# Changing a nanobody against the ATP synthase epsilon chain

Target, the ATP synthase epsilon chain: MAATSALTVSVVAADKEVWSGQASIVIAKTTEGEIGILPGHEPMLALLAQGEIEVRITPLDGPKVSVSADNGFLSVENNNVAIVAALAELVS

Starting nanobody, numbered sequentially along the chain: EVQLLESGGGEVQPGGSLRLSCAASGFSVSTNDMHWYRQAPGKQREWVSTIDTDGDTFYASSVKGRFTISRDNAKNTLYLQMSSLRAEDTAVYYCAKVDSDVETGDATVYWGQGTLVTVKP

Co-folded model of the target and the binder:
């Protein structure tokens, strides 16, 4: 095992950031199925599943975060997780 | 010291069942998100399932409905109950936790040694 950075997560809708922060896992539903992203995940770019979907984020500090997203993408690179959607809003 | 030790793997026929265990020490499974991963020969590790500190469970689409993650806080042990096993489930299965530091933003992913599951035709 090796130390690395926690995930740096940014959730963006249209031209505004809906949420950002550091996380230990992001769980999202892609067109190829549900995926959990931990620190150290290989680079990837995926389309979020069609329709309103939930993205679950476990922040390093604070309560779990859920985002409802529609028509979006998820990218992972070097522990940076970007979720960009036409529509996104925090749930709860 | 954080340690994770998987067990319960073996050979099974398609459609069969196995229960994997992950004995944890150095931390409590009840206060940490816990994960199962697997690695098939020649492939990258693949997320299988997560149980969070609230007890909510999440599964990869390829295993949803067939696998169940759970834990026993008294034994400090994480479980993966596998049923309706298929050839594509053949892999080394690992349990994992993420230990992180809010002040530094660093994370360490602790992995067990793995337990082999083979689904034979």
């Amino acid at each position: 095992m090796a130390a690395t950075s926690a995930l740096t997560v940014s959730v963006v809708a249209a031209d505004k950031e809906v949420w950002s922060g550091q996380a230990s896992i992001v769980i999202a539903k892609t067109t190829e199925g549900e995926i959990g992203i931990l620190p150290g995940h290989e680079p990837m770019l995926a389309l979020l599943a069609q329709g309103e979907i939930e993205v679950r984020i476990t922040p390093l500090d604070g309560p779990k975060v859920s985002v409802s997203a529609d028509n979006g993408f998820l990218s992972v690179e070097n522990n940076n997780v970007a979720i960009v959607a036409a529509l996104a809003e925090l749930v709860s | 010291e954080v340690q994770l030790l998987e067990s319960g793997g073996g050979e099974v026929q398609p459609g069969g069942s196995l229960r994997l265990s992950c004995a944890a020490s150095g931390f409590s499974v009840s206060t940490n998100d816990m994960h199962w991963y697997r690695q098939a020969p020649g492939k990258q590790r693949e997320w299988v399932s997560t149980i969070d500190t609230d007890g909510d469970t999440f599964y990869a689409s390829s295993v949803k409905g067939r696998f169940t993650i759970s834990r026993d806080n008294a034994k400090n042990t994480l479980y993966l109950q596998m049923s309706s096993l298929r050839a594509e489930d053949t892999a080394v299965y690992y349990c994992a936790k993420v230990d992180s530091d809010v002040e530094t933003g660093d994370a360490t992913v602790y992995w067990g040694q793995g337990t082999l599951v083979t689904v034979k035709p």

All structures and binding outcomes here were predicted by a model, and none was measured experimentally.

## D52Y and V109M

The first mutant combined D52Y in CDR2 with V109M in CDR3. The binder's Asp52 had formed a salt bridge with target Arg56 and rested against target Lys64, while Val109 had touched target Pro39. Predicted affinity rose, and both changes were carried forward.

Tyr52 gave up the salt bridge and lay against target Ile27 and Lys64, whose hydrocarbon portions plausibly suited an aromatic ring. Met109 made a backbone hydrogen bond with target Ala2, which binder Trp111 now also touched. Either change could have supplied the gain.

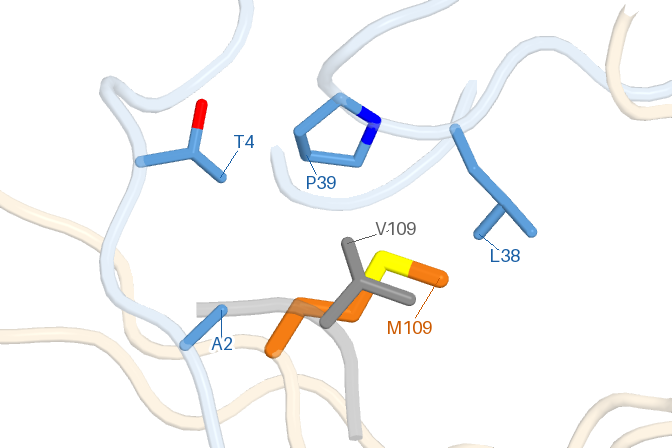
V109M beside target Ala2, Thr4, Leu38 and Pro39, with the old side chain gray, the new one orange and target residues blue. Here and below, any dashes link polar atoms that lie close in one sampled model; the text counts only contacts that most of the models share.

## D33R and S100D

D33R replaced a CDR1 aspartate that had formed a salt bridge with target Lys64. S100D replaced a CDR3 serine that had touched target Leu60 and hydrogen-bonded to its backbone. By the model, this mutant was far less likely to bind than the best design so far.

It could not be placed reliably on the target. Arginine may have repelled target Lys64, although the new aspartate could also have contributed.

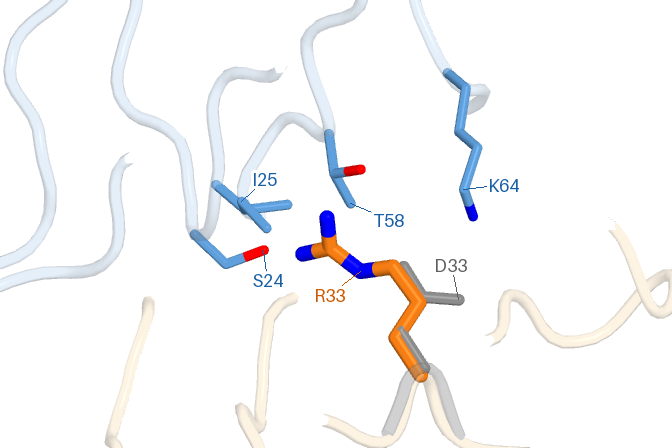
D33R laid onto the earlier design's pose, near target Ser24, Ile25, Thr58 and Lys64.

## D33Q and T108V

D33Q put a neutral amide in place of the aspartate paired with target Lys64, and T108V altered a CDR3 threonine that had rested on target Met1. The result was a large predicted loss.

The modelled complex was too uncertain to show contacts. Glutamine can hydrogen-bond but cannot form a salt bridge, so simply removing the charge may have been costly.

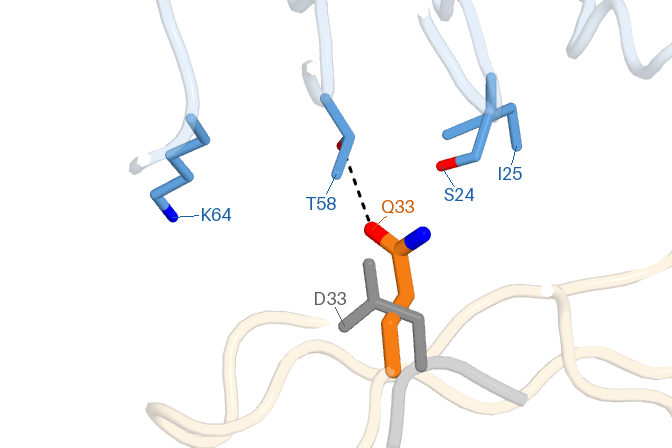
D33Q with target Ser24, Ile25, Thr58 and Lys64.

## D33Y and A107M

Here D33Y exchanged the acidic partner of target Lys64 for a ring. A107M lengthened a CDR3 alanine that had touched target Ala6 and shared a backbone hydrogen bond with target Thr4. Predicted affinity fell steeply.

No dependable arrangement emerged. Three different replacements of Asp33 had now fared alike, suggesting a need for the small acid, though each had come with a second change.

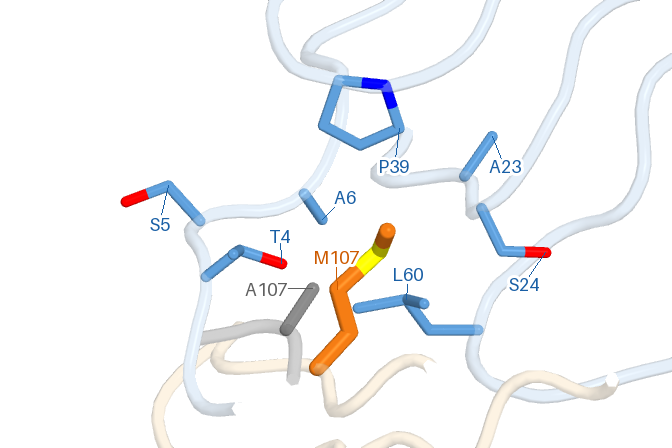
A107M among target residues including Thr4, Ala6, Pro39 and Leu60.

## V102R and Y110F

In CDR3, V102R added charge where valine had touched target Leu60 and Asp61, and Y110F removed the hydroxyl from a ring lying against target Met1. Predicted binding was essentially unchanged, and neither change was kept.

Arg102 formed a salt bridge with target Asp61, and Phe110 still touched target Met1. Pairing charges requires them to shed some water, which may have cancelled the benefit of the new bridge.

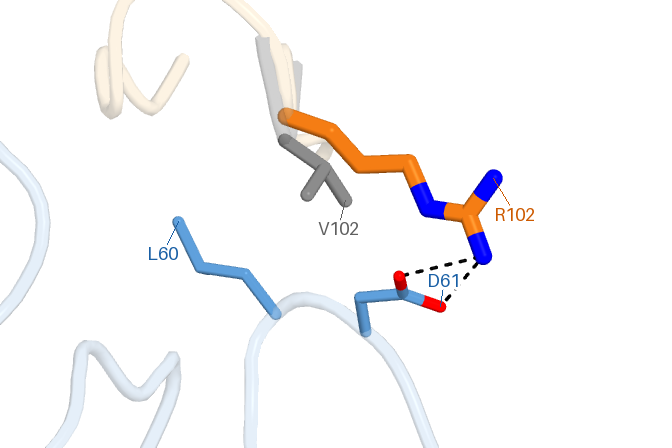
V102R next to target Leu60 and Asp61.

## T50W and Y52W

T50W and Y52W placed two tryptophans in CDR2. Thr50 had sat against target Ile25 and Ile27, and Tyr52 against target Ile27 and Lys64. The pair was predicted to diminish binding greatly.

The model found no convincing placement for this mutant. Although isoleucines generally welcome nonpolar partners, two large rings so close together probably exceeded the available space.

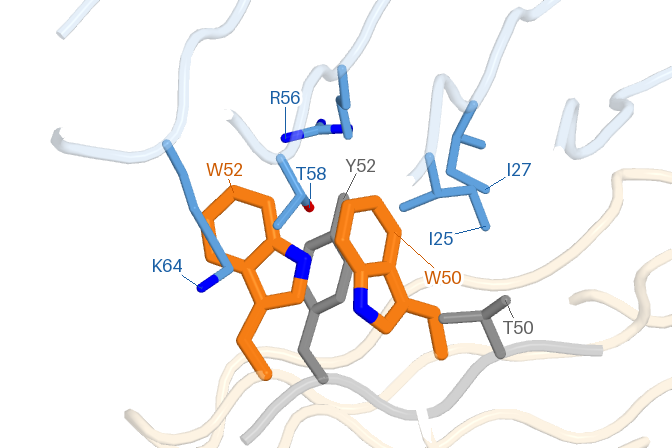
T50W and Y52W with target Ile25, Ile27, Arg56, Thr58 and Lys64.

## Y59F and Y110V

Y59F trimmed a CDR2 tyrosine that had only grazed target Glu34, while Y110V removed the CDR3 ring touching target Met1. Predicted affinity held about level, so the best design so far stayed in place.

Phe59 remained marginal, and Val110 had no lasting contact. Elsewhere, binder Lys64 gained a salt bridge with target Glu34, while binder His35 lost contact with target Ile25. The ring at position 110 seemed dispensable, unless such shifts compensated for it.

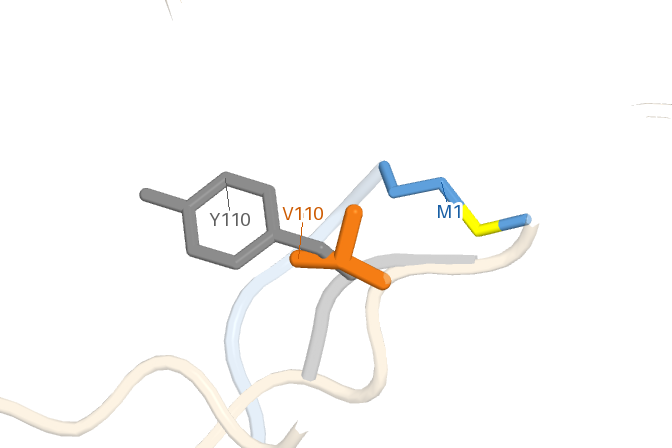
Y110V beside target Met1.

## F58M and D106L

F58M replaced a CDR2 ring that had lain against target Ile27 and Arg56. D106L replaced a CDR3 aspartate that had brushed target Thr4. The model rated this mutant less likely to bind.

Met58 kept the same partners, and Leu106 only skimmed the target. Target Lys64 switched from binder Asp33 to binder Asp54 and Asp56, while binder Thr50 and Tyr52 lost contact with target Ile25 and Ile27, respectively. The flat, rigid phenylalanine may have helped seat CDR2.

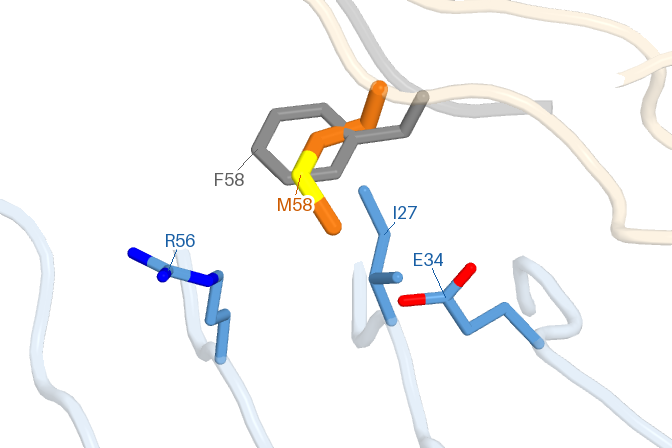
F58M with target Ile27, Glu34 and Arg56.

## F58S and V102Y

F58S put a small polar residue where the ring had met target Ile27 and Arg56, and V102Y enlarged the valine beside target Leu60 and Asp61. A predicted loss followed.

Ser58 hydrogen-bonded to target Arg56, but Tyr102 found no stable partner. Once again the binder lost the Asp33 salt bridge and some packing by Thr50 and Tyr52. The same rearrangement after both replacements strengthened the inference that Phe58 supported its neighbours.

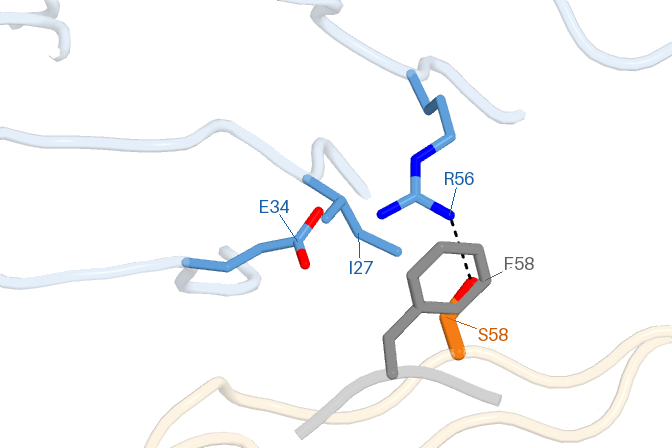
F58S near target Ile27, Glu34 and Arg56.

## Y52N and A107I

Y52N removed the ring touching target Ile27 and Lys64. A107I introduced a branched side chain where alanine had contacted target Ala6 and the backbone of target Thr4. Predicted affinity dropped sharply.

The binder's position was too uncertain to interpret. Lost nonpolar contact at position 52 and crowding at position 107 were both plausible causes.

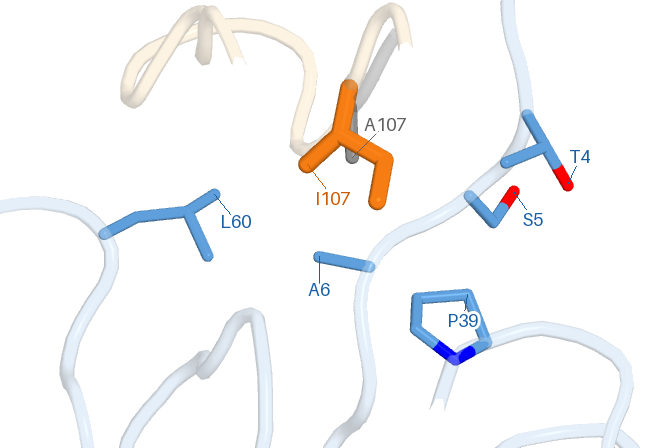
A107I with target Thr4, Ser5, Ala6, Pro39 and Leu60.

## S100F and M109V

S100F replaced the serine hydrogen-bonded to target Leu60. M109V restored the original valine where methionine had made a backbone hydrogen bond with target Ala2. Together they made binding much less likely, by the model.

Phe100 touched target Ala6, Ser24 and Leu60, and Val109 kept the backbone bond. The serine's hydrogen bond was gone, and binder Trp111 no longer touched target Ala2, but these modest differences did not explain so large a loss.

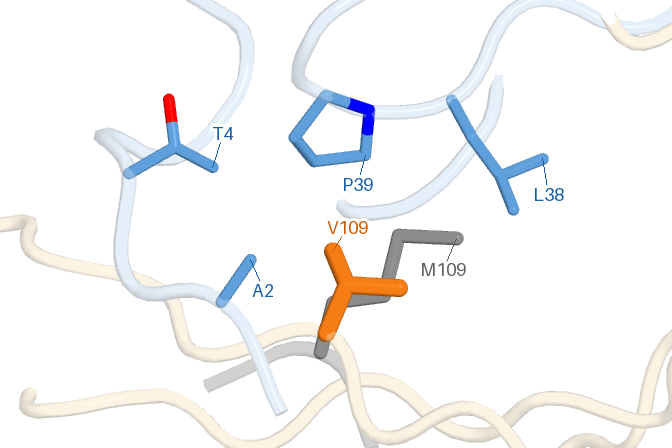
M109V beside target Ala2, Thr4, Leu38 and Pro39.

## S100F and T108V

S100F, at the serine contacting target Leu60, now came with T108V, at the threonine touching target Met1. The model predicted no appreciable change in binding, and the mutant was set aside.

Phe100 rested on target Leu60, while Val108 lightly brushed target Ala3 and Thr4. Tolerance of this pair pointed toward M109V and D33Q, their earlier companions, as the likelier sources of those large losses.

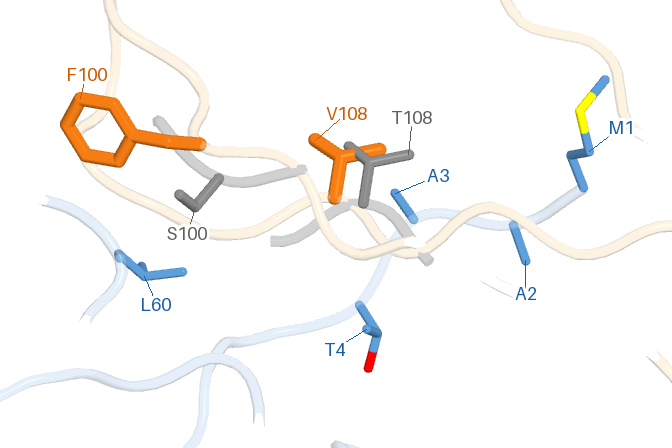
S100F and T108V with target Met1, Ala2, Ala3, Thr4 and Leu60.

## Y52W and G105I

Y52W enlarged the ring against target Ile27 and Lys64. G105I added a side chain to a CDR3 glycine whose backbone had hydrogen-bonded to target Gln22. These changes were predicted to diminish binding.

Trp52 touched target Arg56 and Lys64 but left Ile27. Ile105 lay against target Gln22 and made a backbone hydrogen bond with target Ala6. Tyrosine may have fitted the Ile27 surface better than either larger or smaller replacements, though losing glycine's flexibility could also have mattered.

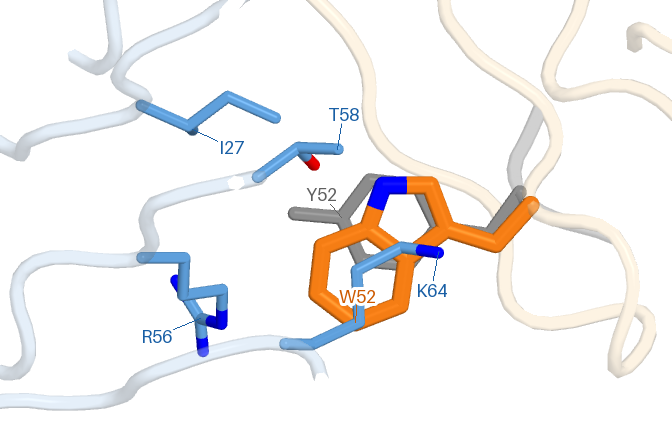
Y52W with target Ile27, Arg56, Thr58 and Lys64.

## T53D and S100E

T53D and S100E introduced two acids. Thr53 in CDR2 had only just reached target Lys64, and Ser100 had hydrogen-bonded to the backbone of target Leu60. The outcome was a predicted gain, and this mutant became the best design so far.

Asp53 formed a salt bridge with target Lys64. Glu100 kept contact with target Leu60 but sat near the like charge of target Asp61. The new bridge seemed the likelier benefit, although neither change was tested alone.

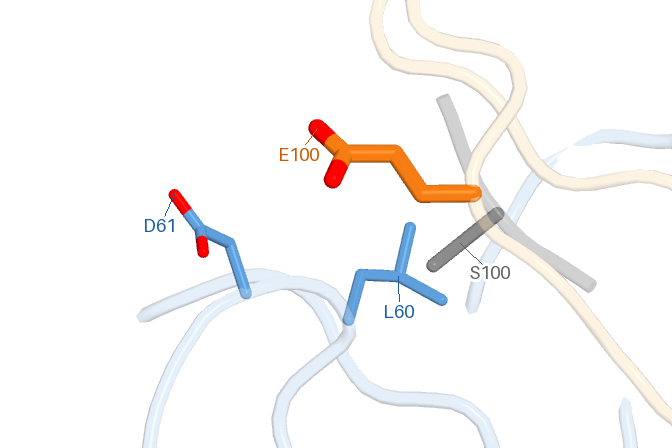
S100E next to target Leu60 and Asp61.

## E100Y and T108D

E100Y replaced the new glutamate, which had touched target Leu60 close to target Asp61. T108D altered a threonine that by now only grazed target Ala2 and Ala3. Against the best design so far, predicted affinity fell.

Tyr100 lay on target Leu60, Asp108 made only glancing contacts, and binder Ala107 lost its backbone hydrogen bond with target Thr4. Any relief of charge repulsion was apparently outweighed.

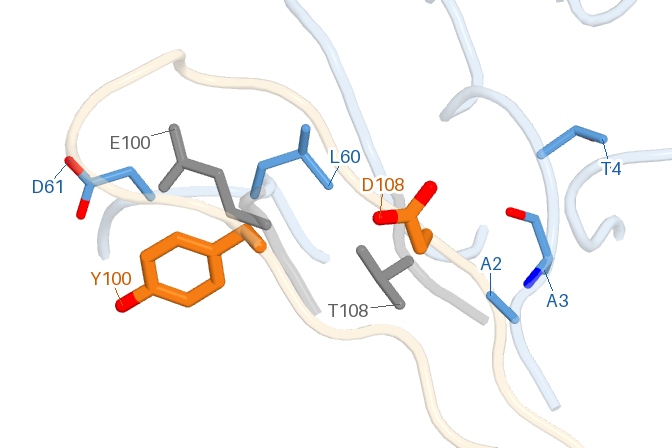
E100Y and T108D with target Ala2, Ala3, Thr4, Leu60 and Asp61.

## S28T and E100Y

S28T changed a CDR1 serine with no persistent target contact, while E100Y again replaced the glutamate beside target Leu60 and Asp61. This mutant was less likely to bind, according to the model.

Thr28 stayed off the interface, and Tyr100 touched target Leu60. That suggested tyrosine was unfavorable in this background, though the contacts did not reveal why.

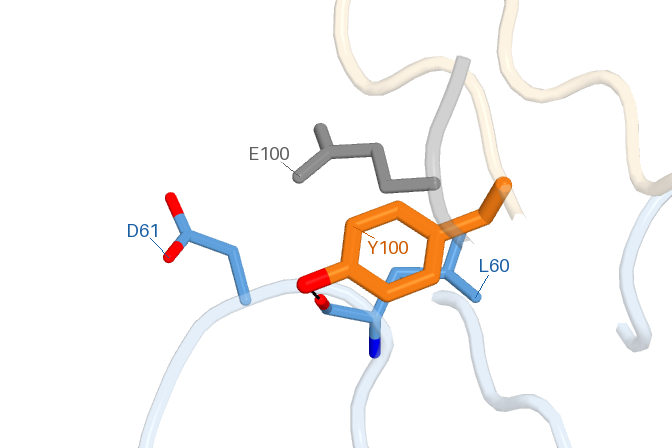
E100Y beside target Leu60 and Asp61.

## D99S and E100Y

D99S and E100Y removed adjacent acids from CDR3. Asp99 had skimmed target Leu60, and Glu100 had rested on it near target Asp61. The combination was predicted to boost binding, and both changes were kept.

Ser99 made no regular contact, but Tyr100 now touched both target Leu60 and Asp61. Binder Ala107 lost its backbone bond with target Thr4, while Met109 gained one with target Ala3 and reached target Pro39. Since E100Y had accompanied predicted losses with other partners, D99S probably let the loop settle differently around the tyrosine, or helped independently.

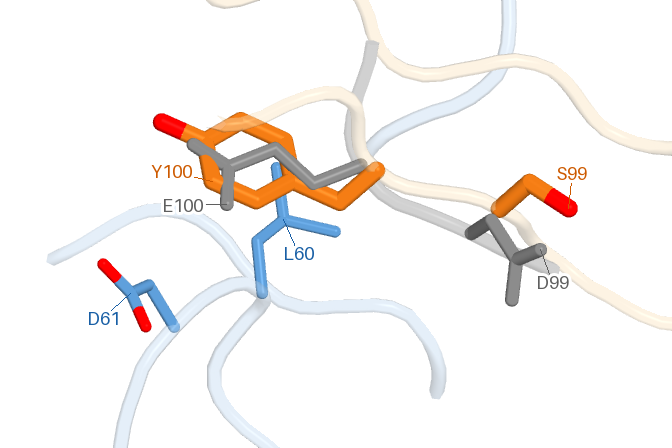
D99S and E100Y with target Leu60 and Asp61.

## The design with D52Y, T53D, D99S, S100Y and V109M

The best design overall was: EVQLLESGGGEVQPGGSLRLSCAASGFSVSTNDMHWYRQAPGKQREWVSTIYDDGDTFYASSVKGRFTISRDNAKNTLYLQMSSLRAEDTAVYYCAKVSYDVETGDATMYWGQGTLVTVKP

Its predicted affinity was far above that of the starting nanobody, and its interface was modelled with confidence.

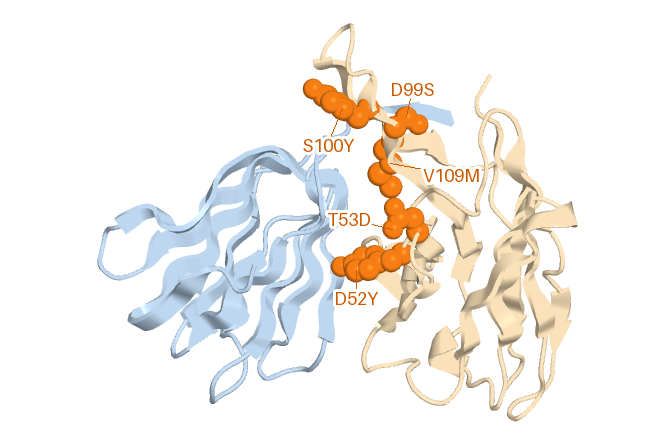
The whole final complex, with the target pale blue, the binder pale orange and side chains that differ from the start as orange spheres.

## What the predictions favored against this target

The predictions favored well-fitted cover for target Ile25, Ile27 and Leu38, supplied by binder His35, Trp47, Thr50, Tyr52 and Phe58. The preferred combination was a small residue at position 50 with single aromatic rings at 52 and 58. Beside this nonpolar patch, they favored short acids at binder positions 33 and 53, both paired with target Lys64.

In CDR3, the model preferred a small alanine at 107 and methionine at 109, which met target Leu38 and Pro39. The backbones of binder Met109 and Trp111 hydrogen-bonded to the target's N-terminal segment. Tyr100, against target Leu60 and Asp61, was favored over glutamate only alongside Ser99, while positions 108 and 110 tolerated some variation.

The predictions argued against replacing binder Asp33 or Phe58, adding bulk at 50 or 107, exchanging Tyr52 for tryptophan or asparagine, and returning Met109 to valine. Because every mutant carried two changes, these preferences for individual positions remained inferences.